Scientist: The target is an archaeal protein adenylyltransferase, possibly just one domain of it. The site is a mostly helical surface with both hydrophobic and charged side chains, and the binder is a nanobody.

The target sequence is: MKTKSEVLKILETDFQFLRENFHVDKIGLFGSYARQEQSEKSDLDLLINFETTPDFIQLVELEGYLSDLLDIKVEILTSGGIKDRVRPNIMKDMEFVKVKSK

The starting design is: QVQLVESGGGLVQAGGSLRLSCAASGFTIGSYLTYWYRQAPGKEREWVAAITKKKGIIRYADSVKGRFTISRDNAKNTVYLQMNSLKPEDTAVYYCNVFIDDPDVGPTHYWGQGTQVTVSA

Predicted structure:
Amino acid sequence: MKTKSEVLKILETDFQFLRENFHVDKIGLFGSYARQEQSEKSDLDLLINFETTPDFIQLVELEGYLSDLLDIKVEILTSGGIKDRVRPNIMKDMEFVKVKSK
Amino acid sequence: QVQLVESGGGLVQAGGSLRLSCAASGFTIGSYLTYWYRQAPGKEREWVAAITKKKGIIRYADSVKGRFTISRDNAKNTVYLQMNSLKPEDTAVYYCNVFIDDPDVGPTHYWGQGTQVTVSA
Repeated sequence: MKTKSEVLKILETDFQFLRENFHVDKIGLFGSYARQEQSEKSDLDLLINFETTPDFIQLVELEGYLSDLLDIKVEILTSGGIKDRVRPNIMKDMEFVKVKSK
Repeated sequence: QVQLVESGGGLVQAGGSLRLSCAASGFTIGSYLTYWYRQAPGKEREWVAAITKKKGIIRYADSVKGRFTISRDNAKNTVYLQMNSLKPEDTAVYYCNVFIDDPDVGPTHYWGQGTQVTVSA
């Protein structure tokens, strides 16, 4: 079972690939992994912003790619899919992946 | 201990085919994400193809879709890049890369030494 810090480090290290190939702009970790309350069966909840709006197929492919990268079932939430009023609790636990410039 | 050795490069006429191999030692290649990159003279290294570990999800750069095929043979601990309908702009040094969450140094990309592909008109 991976920790919050391990997940963030893996995403950080692969971020350039994610940006170039999936147009990822920003990744936030929330939910049980962000609170360090995860179990072996917990999904990894990621909020992902994109430079270019993905279609459904691209989202399914990204979810599969990240699930293999992290060896955890990944569930992606996009910011366009959240009503501001309904999801305030998502943001309070959020921890963003640090972005490195090359 | 992690080693990647690319092979199968060479000189080929446009429209021809080559199959590159990336033989891994010191680790099991099917347990990690594997990438092919290439670098043409005077240009930045660019991604070509990727294959993920257990789900086997495959991605290609737009410039090679329909012409290149990545595959993995776990029994031989080897990843392949089948390159068909080759064009002069495919001329580059091709590198194999694996992404390993190394217990000593953390998540790291490991590179092979590369194999030259030259496509003549």

Colleague: The structures and binding effects are all predictions and may be mistaken. Residues are numbered sequentially along each chain, not by an antibody scheme.

Scientist: What does the first trial, Y35L in CDR1 with I57L in CDR2, do?

Colleague: It gives a poorer predicted binder, so the starting design stays. Binder Tyr35 hydrogen-bonds to target Asp14 and Tyr65 and lies against Phe17, while binder Ile57 rests on target Gly64. Leucine cannot make tyrosine's side-chain hydrogen bonds, a plausible cost, but the variant has no reliable pose to confirm that.

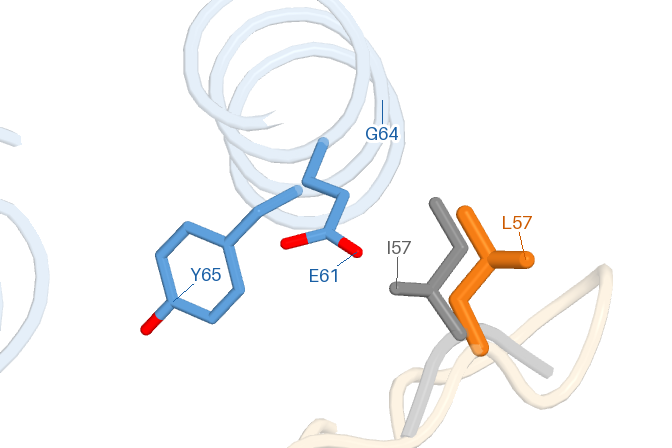
I57L near target Glu61, Gly64 and Tyr65, with the variant laid onto the earlier pose, the old side chain gray, the new one orange and target residues blue. These views use one predicted model apiece and draw its polar contacts as dashes; the text counts only contacts that most of the models share.

Scientist: What about P107W in CDR3?

Colleague: Computed binding goes down. Binder Pro107 sits against target Lys9, Ile10 and Thr13. Where tryptophan would lie is uncertain; it may be too bulky, or the loop may need proline's rigidity.

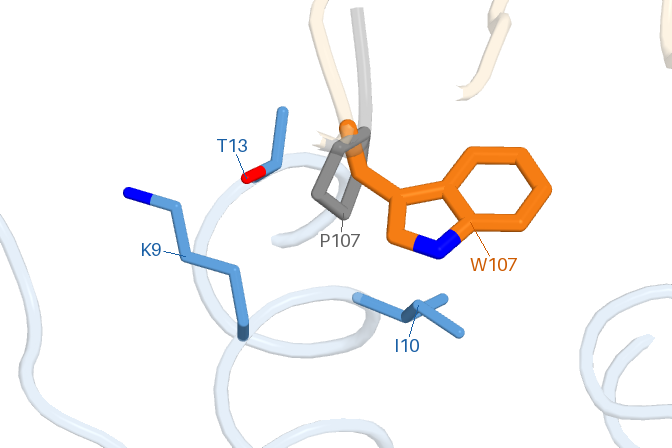
P107W beside target Lys9, Ile10 and Thr13.

Scientist: And G56A and R59K in CDR2, together with P107R?

Colleague: They are predicted to destabilize the complex. Binder Arg59 forms a salt bridge with target Glu61, hydrogen-bonds to the Asn21 backbone and leans on Phe22. Lysine keeps the charge but lacks the flat guanidinium group that may suit this combination. The binder also gives up Pro107 and the flexible Gly56, which grazes target Asp68. The new contacts are unresolved, and any of the mutations could contribute.

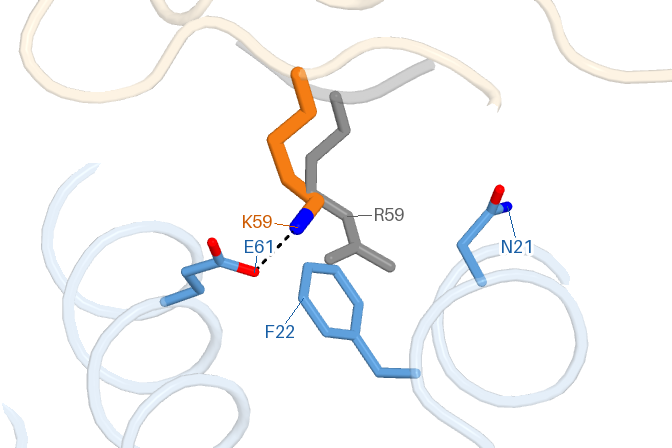
R59K with target Asn21, Phe22 and Glu61.

Scientist: How do T52N in CDR2 and D101F in CDR3 fare?

Colleague: The pair makes a poorer predicted binder. Binder Thr52 nestles against target Tyr65 and Asp68, hydrogen-bonding to the latter, and binder Asp101 touches target Ile10. Asparagine may not reproduce threonine's compact fit, and phenylalanine adds bulk, but without a dependable pose these are guesses.

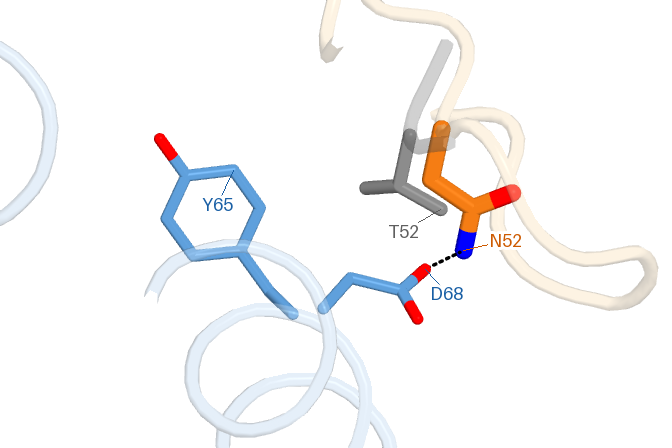
T52N beside target Tyr65 and Asp68.

Scientist: What happens with A50F and K55R, both in CDR2?

Colleague: Computed binding goes up, and this becomes the best design so far. Binder Ala50 reaches only target Phe17, whereas Phe50 meets the aromatic cluster of Phe17, Phe22 and Tyr65. Binder Arg55 keeps lysine's packing and backbone hydrogen bond with target Asp68, adding a salt bridge to it and contact with Gly64.

Elsewhere, binder Leu33 and the Lys53 backbone gain contacts with target Asp68, while binder Tyr35 loses its hydrogen bond to target Asp14. Fuller aromatic packing and charge pairing could both help, and this trial does not separate them.

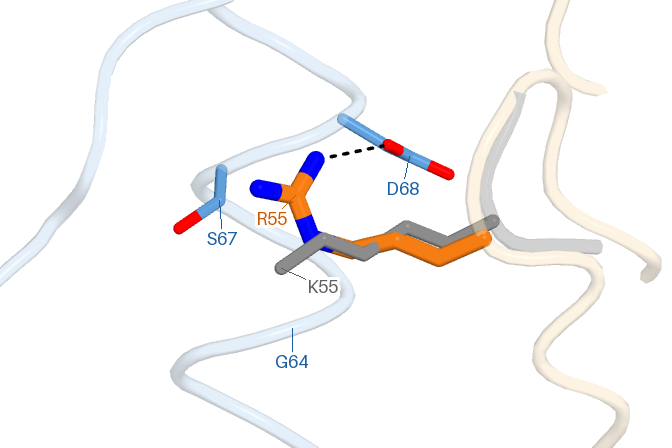
K55R with target Gly64, Ser67 and Asp68.

Scientist: On that design, what do Y35E and the CDR3 mutation F99L do?

Colleague: They are predicted to destabilize the complex severely. Binder Tyr35 lies against target Phe17 and Tyr65, and binder Phe99 covers target Ile10, Thr13 and Leu69. The variant cannot be placed reliably, but putting a charge beside aromatic rings while shrinking a hydrophobic side chain probably suits this surface badly.

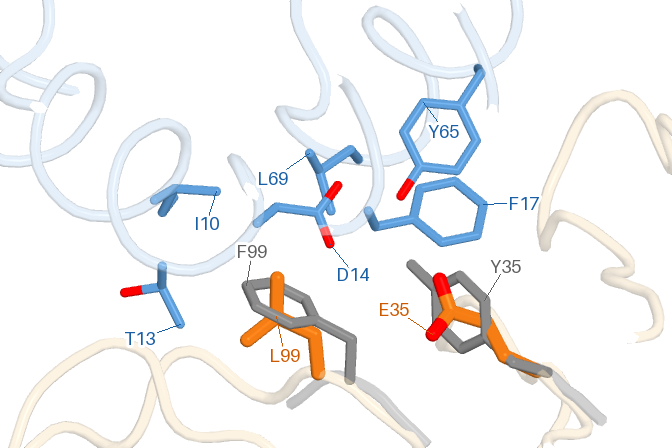
F99L and Y35E among target Ile10, Thr13, Asp14, Phe17, Tyr65 and Leu69.

Scientist: How about K53Y in CDR2 with F99V and P107N?

Colleague: Computed binding goes down sharply. Binder Lys53 contacts target Asp68 and forms a salt bridge with Asp71, which tyrosine cannot do. The other mutations replace the CDR3 rings resting on target Ile10 and Thr13. Lost hydrophobic packing is a reasonable suspicion, though the new arrangement is uncertain and no mutation is isolated.

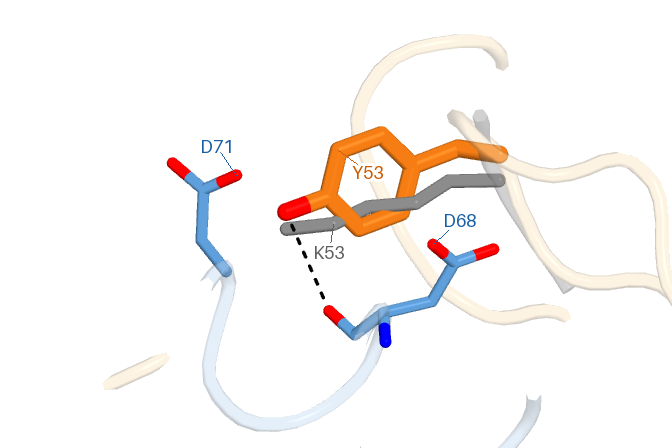
K53Y near target Asp68 and Asp71.

Scientist: What does Y35D do alone?

Colleague: It yields a much poorer predicted binder. The binder loses the ring that meets target Phe17 and Tyr65, along with the hydroxyl that bonds to Tyr65. No trustworthy pose emerges, but aspartate would probably be costly to bury and might repel target Asp14. A need for tyrosine's ring and hydroxyl also fits the leucine and glutamate variants.

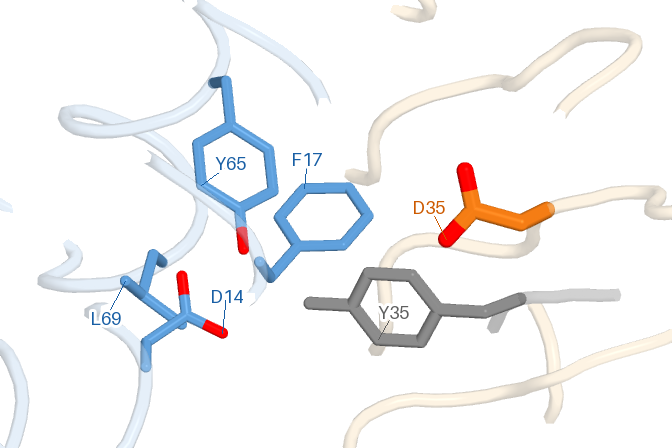
Y35D with target Asp14, Phe17, Tyr65 and Leu69.

Scientist: And L33Q in CDR1 with the reversal F50A?

Colleague: Computed binding is about unchanged, so the best design so far keeps Leu33 and Phe50. Binder Gln33 retains leucine's contacts with target Asp68 and Leu69 but not Tyr65. Binder Ala50 again reaches only target Phe17, and the Lys53 backbone loses its bond to target Asp68. These losses don't explain the level result. Perhaps glutamine compensates, or Phe50 matters less than its contacts suggest.

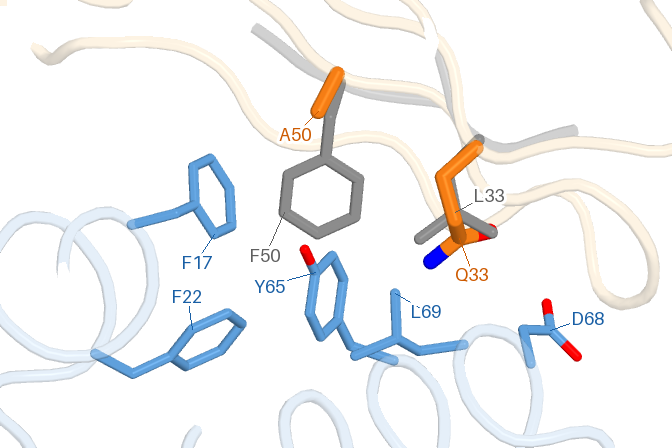
L33Q and F50A with target Phe17, Phe22, Tyr65, Asp68 and Leu69.

Scientist: What is the effect of K53G?

Colleague: It is predicted to stabilize the complex greatly, and it is carried forward. Binder Lys53 packs and hydrogen-bonds with target Asp68 and pairs with Asp71. Gly53 only brushes Asp68, and binder Lys54 loses its backbone bond to that residue too. The contacts therefore don't account for the gain. Glycine may let CDR2 adopt a backbone shape that a side chain would strain.

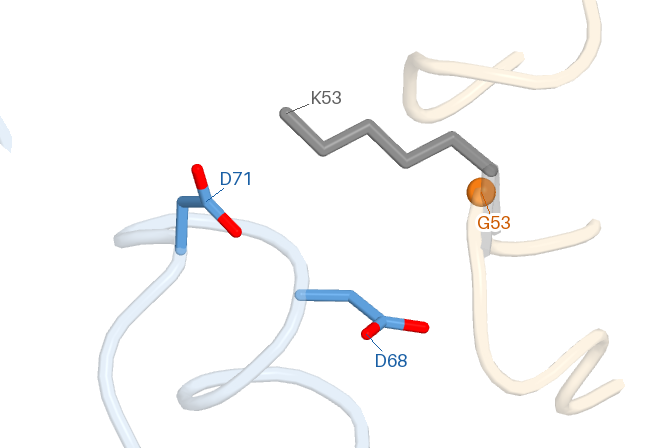
K53G near target Asp68 and Asp71.

Scientist: What comes of combining I57V, R59L and D101G?

Colleague: The result is a far poorer predicted binder, with no well-defined pose. Leucine cannot replace binder Arg59's polar links to target Glu61 and Asn21. The other mutations trim binder side chains that touch target Gly64 and Ile10, so the cost may be shared.

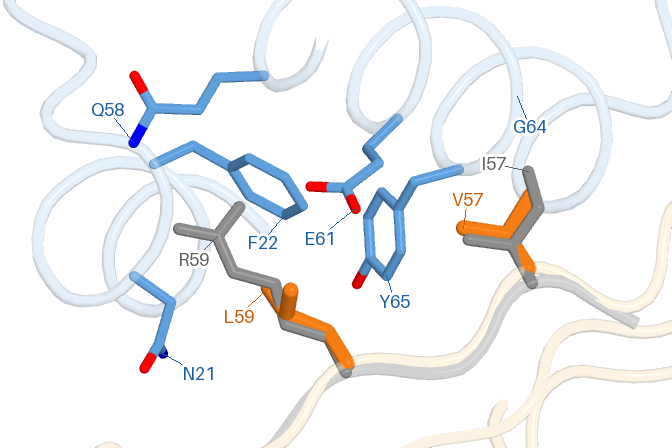
R59L and I57V with target Asn21, Phe22, Gln58, Glu61, Gly64 and Tyr65.

Scientist: What about L33N, G56Y and D102S, one in each CDR?

Colleague: Together they make a better predicted binder, now the best design so far. Binder Asn33 keeps contact with target Asp68 but gives up leucine's contacts with Tyr65 and Leu69. Binder Tyr56 only skims target Asp68, as glycine does, and neither residue at binder position 102 steadily touches the target.

The benefit may be indirect: the binder's Gly53 and Lys54 backbones gain hydrogen bonds to target Asp68, and binder Tyr35 gains packing against target Tyr65. No single mutation can take the credit.

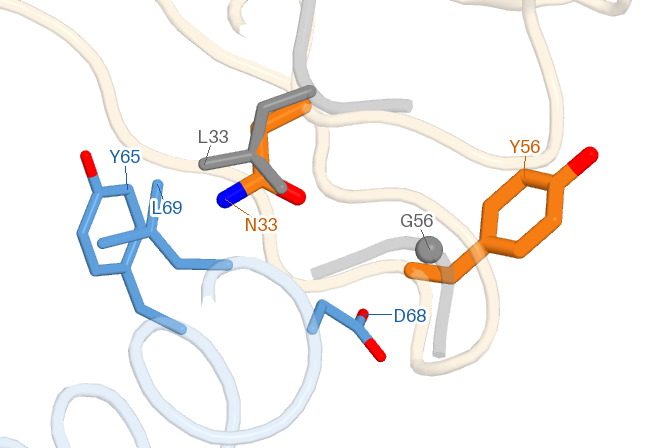
L33N and G56Y near target Tyr65, Asp68 and Leu69.

Scientist: What if G53K puts the lysine back in this design?

Colleague: Computed binding goes down, and glycine stays. Binder Lys53 lies against target Asp68 and regains the salt bridge with Asp71, but glycine's backbone bond to Asp68 disappears. The charge pair apparently does not repay the cost of fitting a side chain here.

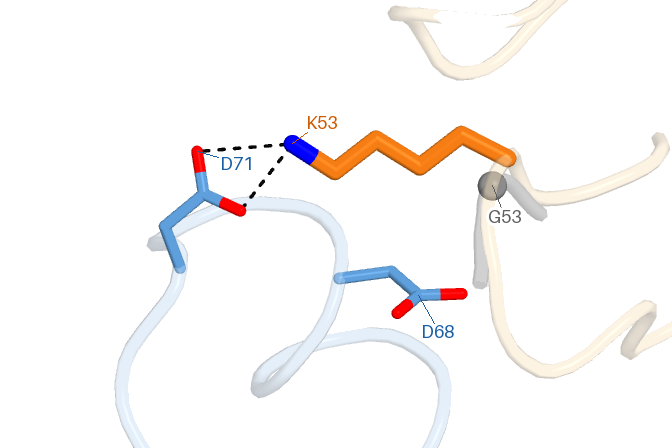
G53K beside target Asp68 and Asp71.

Scientist: And G53L at the same position?

Colleague: That is predicted to destabilize the complex strongly. Leucine also trades the backbone bond for packing against target Asp68, with no salt bridge in return. This fits a loop that prefers glycine, with lysine's charge perhaps softening the penalty.

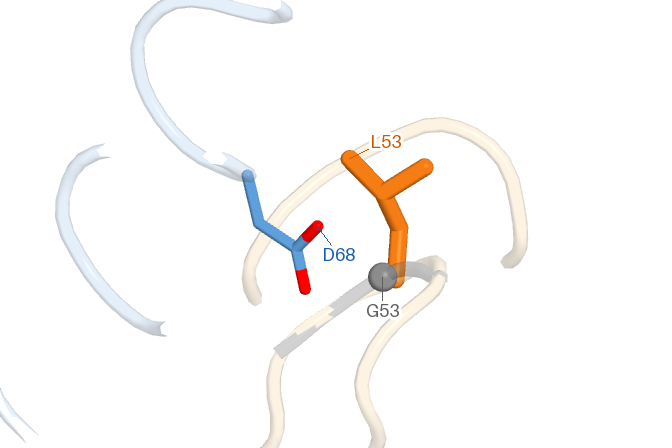
G53L beside target Asp68.

Scientist: How does G53L fare with F99L?

Colleague: Computed binding falls far below that of the best design so far. Binder Leu53 loses glycine's bond and hardly reaches target Asp68. Binder Leu99 keeps target Thr13 and picks up Asp14, but loses phenylalanine's hydrophobic partners Ile10 and Leu69. Binder His109 gains a hydrogen bond to the target's Thr13 backbone, while binder Arg59 loses packing with target Glu61. Since G53L alone is already very costly, the share of F99L is unclear.

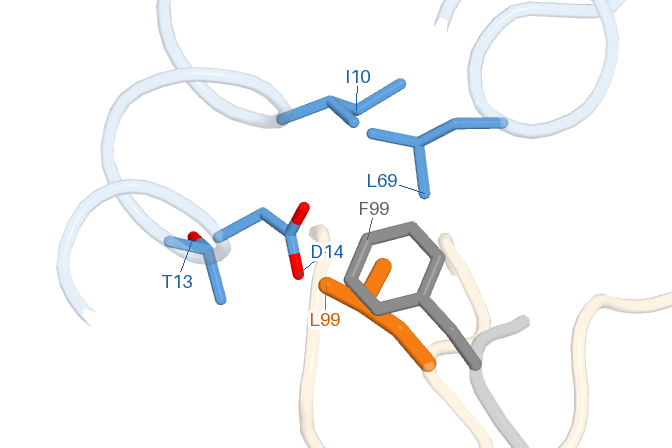
F99L with target Ile10, Thr13, Asp14 and Leu69.

Scientist: What do K54R in CDR2 and H109Q in CDR3 do?

Colleague: They leave computed binding about level, and neither is kept. Binder Arg54 preserves lysine's backbone bond to target Asp68 and salt bridge with Asp71, so either positive residue seems to serve. Binder His109 only grazes target Asp14, and Gln109 makes no lasting contact, so little is lost.

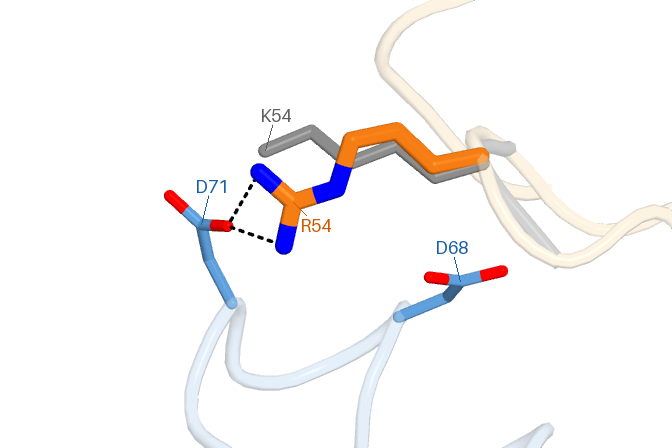
K54R near target Asp68 and Asp71.

Scientist: And G53L with R55S and P107G?

Colleague: That combination is a much poorer predicted binder, and its pose is uncertain. Serine lacks the reach and charge with which binder Arg55 spans target Gly64, Ser67 and Asp68, and glycine removes the binder's Pro107 ring. Both could hurt, but G53L alone produces a large drop.

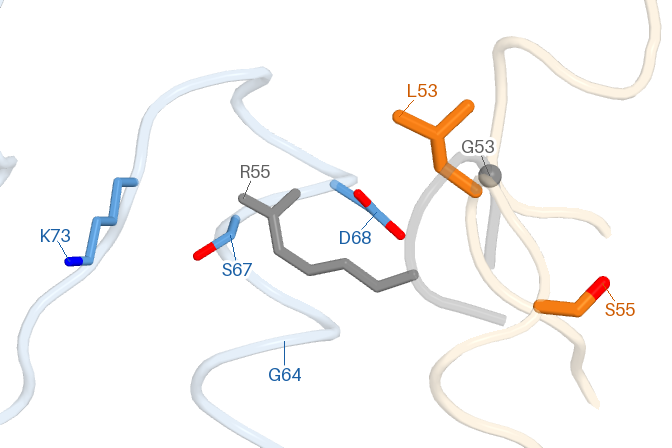
R55S and G53L near target Gly64, Ser67, Asp68 and Lys73, with the variant laid onto the earlier pose.

Scientist: Which design comes out best overall?

Colleague: The one carrying L33N, A50F, K53G, K55R, G56Y and D102S. It is a far better predicted binder than the start, with a confidently modelled interface.

Its sequence is: QVQLVESGGGLVQAGGSLRLSCAASGFTIGSYNTYWYRQAPGKEREWVAFITGKRYIIRYADSVKGRFTISRDNAKNTVYLQMNSLKPEDTAVYYCNVFIDSPDVGPTHYWGQGTQVTVSA

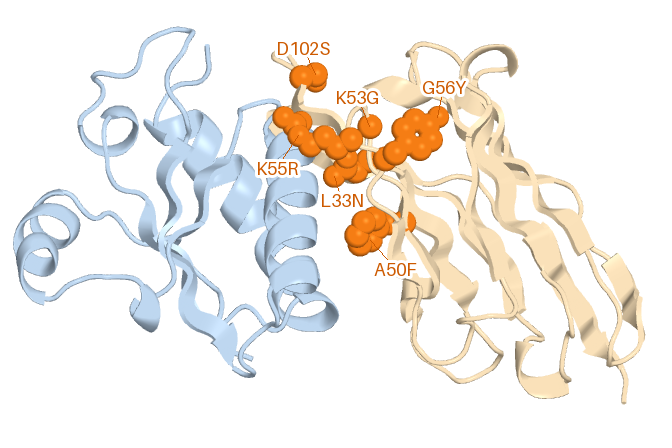
The whole final complex, with the target pale blue, the binder pale orange and side chains that differ from the start as orange spheres.

Scientist: So what does this target want from a binder?

Colleague: The predictions favor aromatic side chains around target Phe17 and Tyr65, especially binder Tyr35. Framework Trp47 also meets that patch but is never varied, and Phe50 fills it without a separately established benefit. Over target Ile10 and Thr13, they favor keeping binder Phe99 and Pro107, although Phe99 changes only alongside other mutations.

At the target's acidic residues, they favor a CDR2 that offers Asp68 backbone hydrogen bonds and Thr52's hydroxyl, with glycine at position 53 as the clearest single gain. Positive side chains at binder positions 54, 55 and 59 pair with target Asp71, Asp68 and Glu61, respectively. Binder position 33 tolerates a polar residue.

They argue against an acidic residue at binder position 35, tryptophan at 107, and lysine or leucine at 53, even where that side chain adds a salt bridge.